The surface that the binder covers on the cyanophage baseplate Pam3 plug gp18 domain-containing protein is formed by several strands, the loops adjoining them and the N-terminus of the chain. It presents aromatic, aliphatic and proline side chains alongside a few charged ones. The binder is a nanobody (VHH) that meets this surface with its three CDR loops and part of its framework.

The target sequence is: MGEVIPIPNERATERRPIHIEFTPRAFPGNRIAARLDYNAVMDRWTVELEHVNRGYRITKSVATPYRPYEYLPWFVCYFADPSGKATEITPDNLGDDMKLFLVPGPSGKSPEDD

The starting binder sequence is: QVQLVETGGGLVQPGGSLRLSCTASGFTSRFSFMYWVRQAPGKGLEWLSGIWLGDGWTSYARSVKGRFTISRDNAKNTLYLQMNSLQPDDTAVYFCVKLVPNPKQGGVSYYWGQGTQVTVSS

Residues are numbered sequentially along each chain, without an antibody numbering scheme. Every structure here is computed, and every effect on binding is a judgement drawn from the predicted interface rather than a measurement. Each design makes one change to the running best, which is initially the starting binder.

The first design carries G107->E in CDR3, and its predicted binding to the target is preserved. Like the glycine, the glutamate forms a backbone hydrogen bond to target Y78, and it also rests against target M1. Elsewhere, binder P101 loses contact with target Y66, and binder P103 with target F101. The gain and the losses may offset one another, and the glycine is retained.

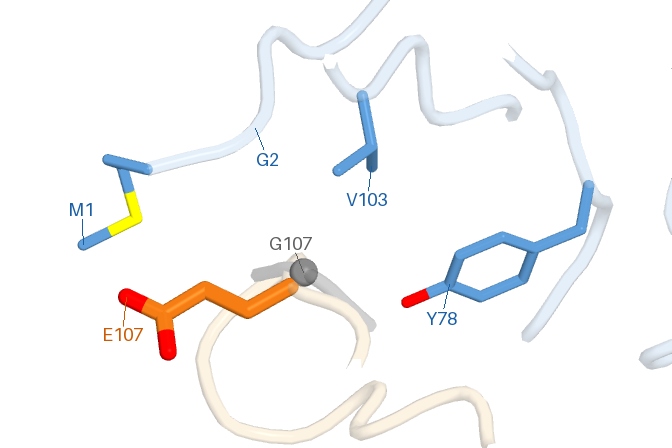
G107->E beside target M1, G2 and Y78, with the old side chain in gray, the new one in orange and target residues in blue. Dashes in these pictures mark polar contacts in a single prediction; the text follows the consensus of the predictions, so the two can differ.

Bearing the F33->Y substitution in CDR1, the binder is predicted to bind more strongly. The phenylalanine lies against target P68 and E70. Tyrosine keeps both contacts, reaches target L72 and hydrogen bonds to E70, plausibly because its hydroxyl offers the carboxylate a partner without sacrificing the ring. Binder S59 also gains a hydrogen bond to target E70, and binder P103 meets target Y78. This design becomes the running best.

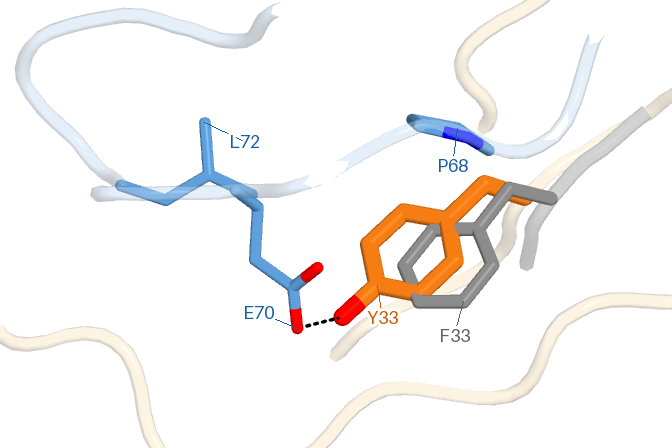
F33->Y with target P68, E70 and L72.

For S59->H in CDR2, the computed verdict is worse. Serine hydrogen bonds to target E70, whereas histidine only grazes it, and binder W112 loses its contact with target P106. The larger ring probably cannot place a donor where the small hydroxyl does, so serine stays.

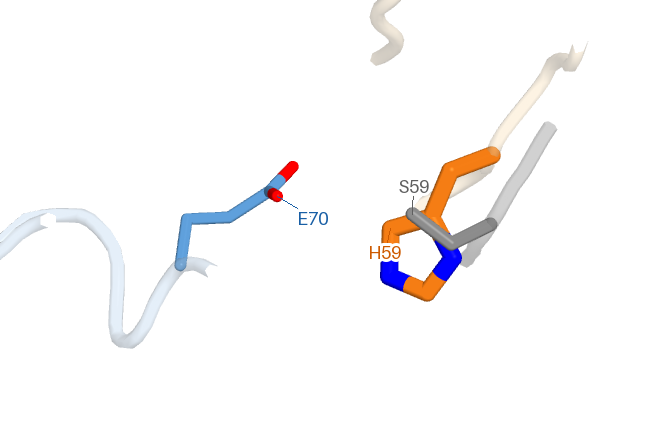
S59->H beside target E70.

With W57->V, also in CDR2, the modelled association with the target seems to improve. Tryptophan leans on target R67 and E70, while valine scarcely reaches R67. Reduced contact does not itself explain a gain, although a bulky indole may be an awkward neighbour for these charged side chains. The valine is carried forward with Y33 in the running best.

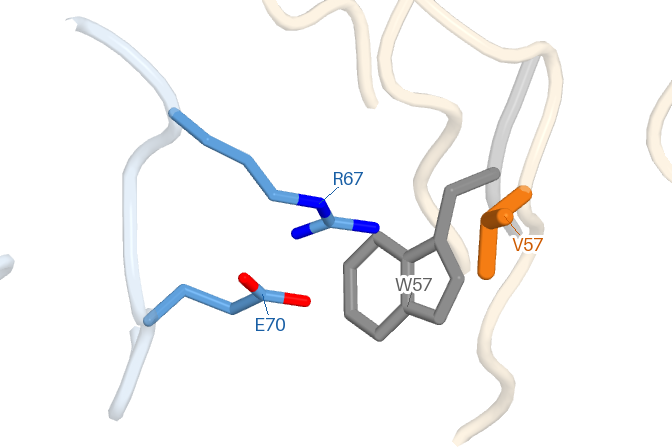
W57->V with target R67 and E70.

In the CDR3 mutant P103->I, predicted binding is greatly diminished. The proline sits against target Y66, Y78, A80 and F101, but the isoleucine design cannot be placed reliably on the target. Proline both supplies a compact nonpolar surface and restricts the backbone, and the loss of either property could be responsible. The change is discarded.

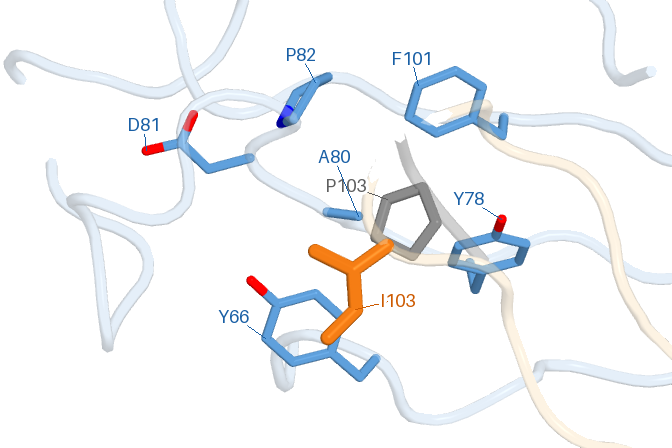
P103->I among target Y66, Y78, A80 and F101.

Bearing L99->Y near the start of CDR3, the binder is expected to bind with about the same strength. Tyrosine maintains the leucine's contact with target V76, adds one with P68 and hydrogen bonds to the backbone of Y66. Binder Y35, L45 and Y110 gain packing against target P106, S107 and P104, respectively. However, Y35 leaves target L72, binder V108 leaves target Y78, and binder S59 no longer bonds to target E70. The interface appears to rearrange without net benefit, and the running best keeps leucine.

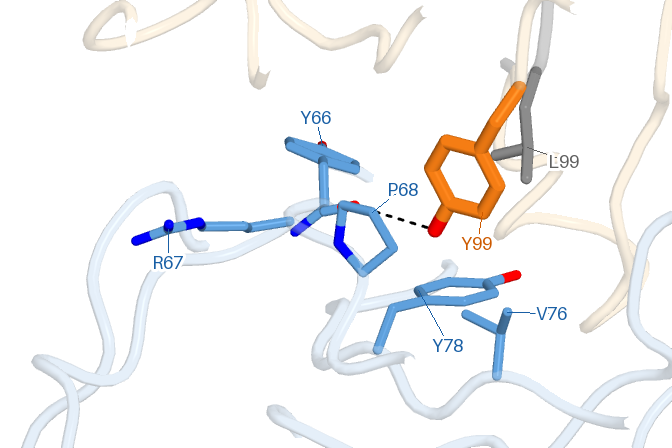
L99->Y with target Y66, P68 and V76.

For Y110->N, at the far end of CDR3, the prediction is much worse. Tyrosine hydrogen bonds to the backbone of target P104 and lies over G105 and P106. Asparagine holds no stable contact with the target, and new packing between binder Y35 and target P106 does not compensate. A glycine and proline loop offers a good resting place for an aromatic ring, which a short amide probably cannot exploit. Tyrosine is kept.

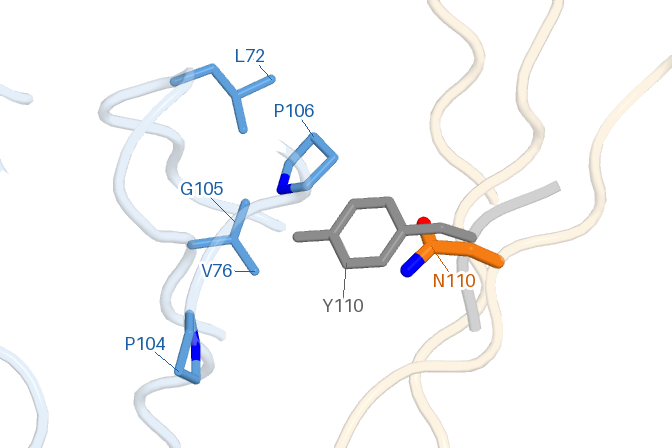
Y110->N beside target P104, G105 and P106.

With P103->K in CDR3, the computed association seems to deteriorate sharply. The proline's packing against target Y66, Y78, A80 and F101 gives way to a complex with no dependable arrangement. A flexible, charged side chain is a poor match for this largely nonpolar patch, but charge is unlikely to be the whole explanation, since isoleucine also fares badly. The running best is unchanged.

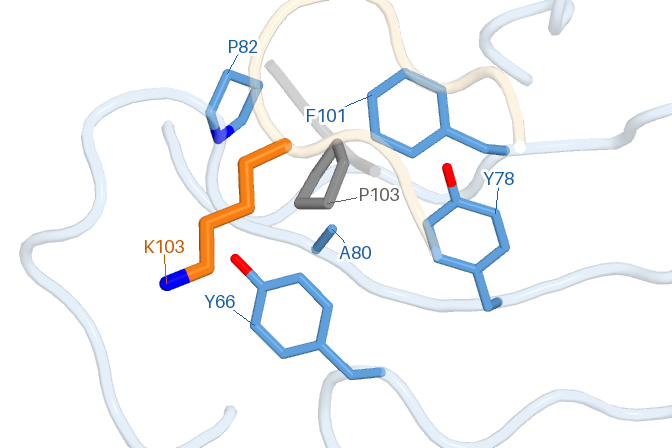
P103->K among target Y66, Y78, A80 and F101.

The next design carries V57->Q in CDR2, and predicted binding is maintained. Glutamine forms a hydrogen bond to target R67, which valine merely brushes. That bond brings no evident advantage, perhaps because water can satisfy the same groups. Together with the tryptophan result, this suggests that avoiding bulk matters more here than engaging the arginine. Valine remains in place.

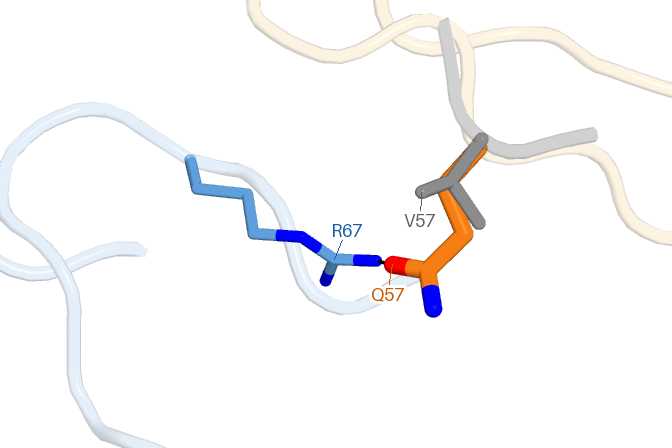
V57->Q beside target R67.

Bearing P101->L in CDR3, the binder is predicted to hold the target more strongly. Leucine retains the proline's contacts with target Y66 and Y78 and extends to P68, while binder N102 gains a backbone hydrogen bond to target Y78. A longer nonpolar side chain and a freer backbone may let the loop settle more closely on this patch. The gain comes although binder S59 loses its bond to target E70 and binder P103 loses contact with target A80. L101 joins Y33 and V57 in the running best.

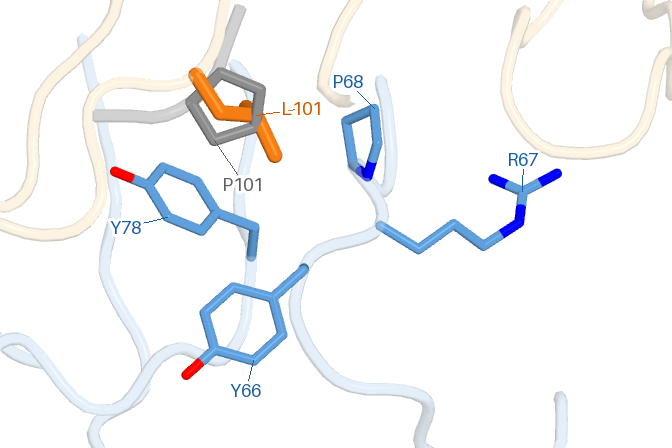
P101->L with target Y66, P68 and Y78.

For Y110->L in CDR3, the computational call is far worse. The tyrosine's hydrogen bond to the target P104 backbone and its packing on G105 and P106 have no clear replacement, because the design finds no reliable placement. As neither a polar amide nor an aliphatic group substitutes, the position probably depends on the tyrosine's ring, its hydroxyl or both. The change is not adopted.

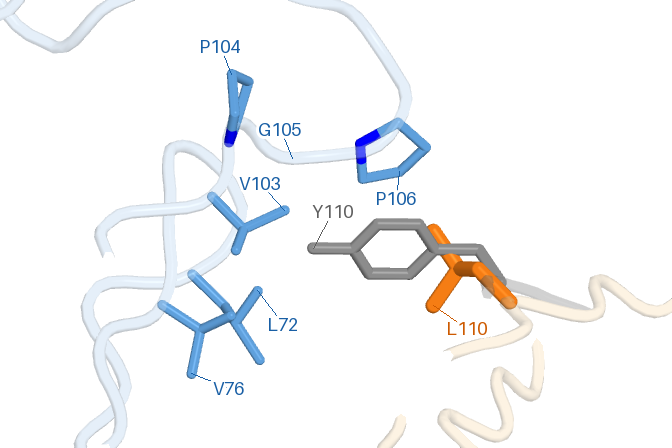
Y110->L laid onto the earlier design's pose, with target P104, G105 and P106.

With P103->I, now made in a CDR3 that contains L101, the modelled association again seems to deteriorate greatly. Here proline contacts only target Y66, whereas isoleucine also reaches A80 and P82. Binder R30 and Q105 gain hydrogen bonds to the backbones of target G84 and G2, respectively, and binder L99 meets target P68. Yet binder Y33 loses its packing on target E70 and L72, and binder Y35 also leaves L72. The local gains may come at the cost of unseating CDR1, and proline is retained.

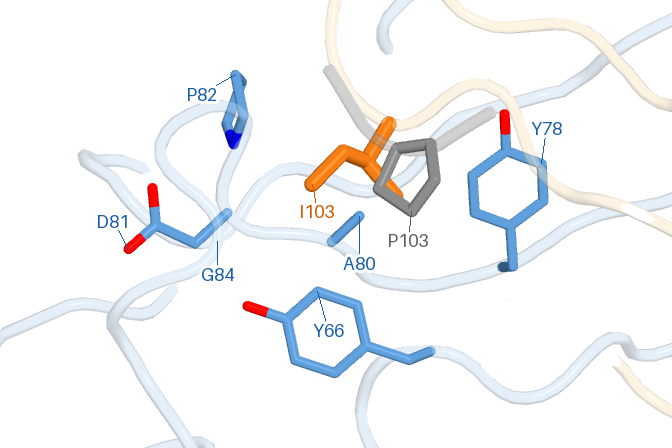
P103->I with target Y66, A80, P82 and G84.

In the CDR3 mutant G106->P, expected binding is severely diminished. Glycine pairs with target G2 through a hydrogen bond between their backbones. Proline instead packs against target G2, E3, V4 and F101. Binder V57 gains contact with target R67 and binder Q105 a backbone hydrogen bond to target Y78, while binder L99 loses target V76. Proline lacks an amide hydrogen and cannot adopt many of glycine's conformations, so backbone geometry probably outweighs the added packing. Glycine stays.

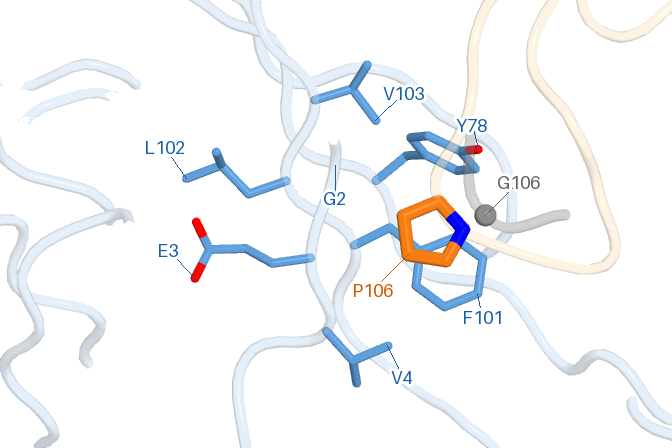
G106->P beside target G2, E3, V4 and F101.

Bearing L99->P, the binder is predicted to bind far less strongly. In the running best this CDR3 leucine touches target L72 and V76, whereas the proline design yields no trustworthy bound structure. Proline has less reach toward these hydrophobic residues and may also distort the base of the loop. The change is set aside.

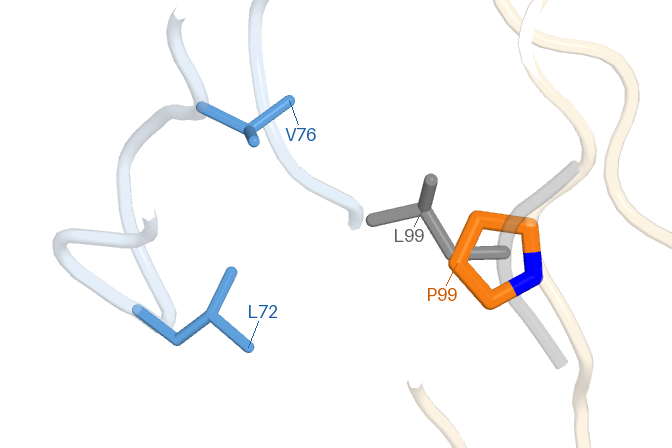
L99->P with target L72 and V76.

For V108->S in CDR3, the predicted result is much worse. Valine nestles against target V103, which serine hardly contacts, and binder L101 loses its hold on target P68. A small polar group in place of a branched hydrocarbon probably weakens this hydrophobic pairing and loosens the loop around it. The running best keeps valine.

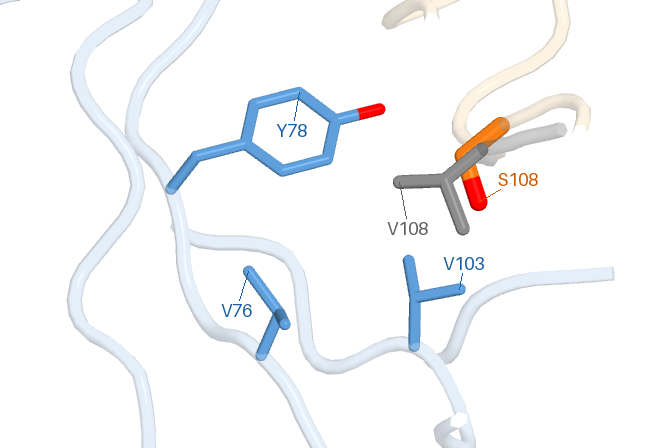
V108->S with target V76, Y78 and V103.

With L99->V in CDR3, the computed association seems to weaken greatly. Leucine spans the gap to target L72 and V76, but valine, shorter by one carbon, makes no persistent target contact. Hydrophobicity alone thus appears insufficient. A requirement for reach fits the poor results with valine and proline as well as the earlier tolerance of tyrosine. Leucine is retained.

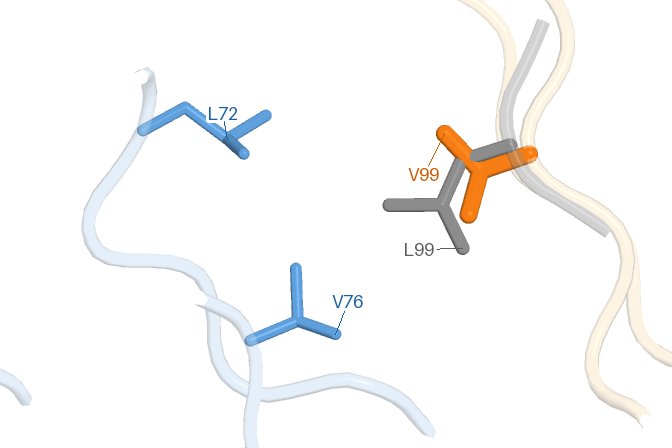
L99->V beside target L72 and V76.

The mutant Y33->F restores the original CDR1 residue, and predicted binding is diminished. Tyrosine packs against target E70 and L72. Phenylalanine keeps both and adds P68, and binder S59 regains its hydrogen bond to target E70. These contacts do not explain the decline, particularly as the tyrosine's earlier hydrogen bond is not evident in the running best. Nevertheless, both comparisons at this position favor tyrosine, which is kept.

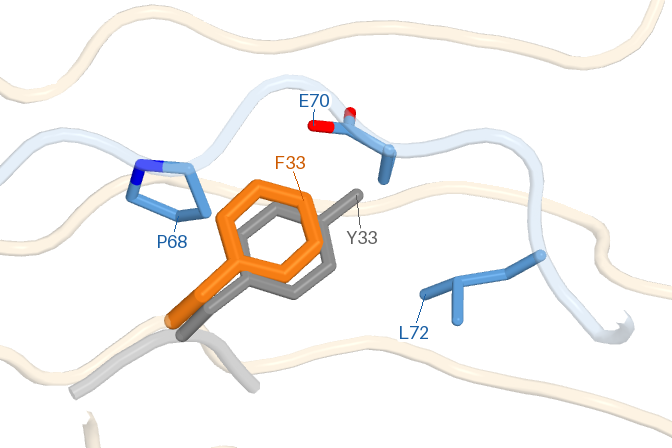
Y33->F with target P68, E70 and L72.

The best design overall is F33->Y/W57->V/P101->L. It is predicted to bind far better than the starting binder, and its interface is modelled with confidence.

Its sequence is: QVQLVETGGGLVQPGGSLRLSCTASGFTSRFSYMYWVRQAPGKGLEWLSGIWLGDGVTSYARSVKGRFTISRDNAKNTLYLQMNSLQPDDTAVYFCVKLVLNPKQGGVSYYWGQGTQVTVSS

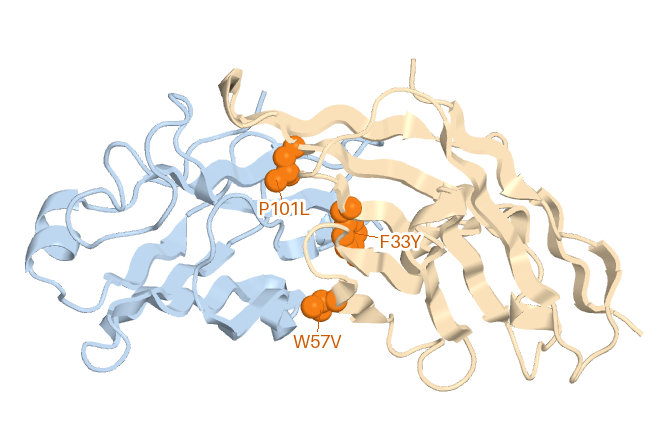
The whole final complex, with the target in pale blue, the binder in pale orange and the side chains that differ from the start as orange spheres.

Taken together, the predictions favor a binder whose CDR3 fits closely over the target's nonpolar surface. Binder position 99 needs a side chain with the reach of leucine, which meets target L72 and V76. Leucine is preferred to proline at 101, against target Y66, P68 and Y78, and valine to serine at 108, against target V103. Tyrosine at 110 covers the target loop from P104 to P106, while proline at 103 and glycine at 106 appear to maintain the shape of the binder's own loop. Outside CDR3, the predictions favor tyrosine at 33 beside target E70 and L72, serine over histidine at 59, and a residue smaller than tryptophan at 57. Binder F31, Y35, W47, W52 and W112 provide further aromatic packing, and binder D55 forms a salt bridge with target R67, although no design tests these positions.

The changes to avoid, on the same computed evidence, are those that shorten the binder's side chain at 99, make 108 small and polar, remove the tyrosine at 110 or replace P103 or G106. Additional contacts at a changed residue are an unreliable guide, since several designs acquire them with no predicted benefit, or with a large loss, as contacts elsewhere give way.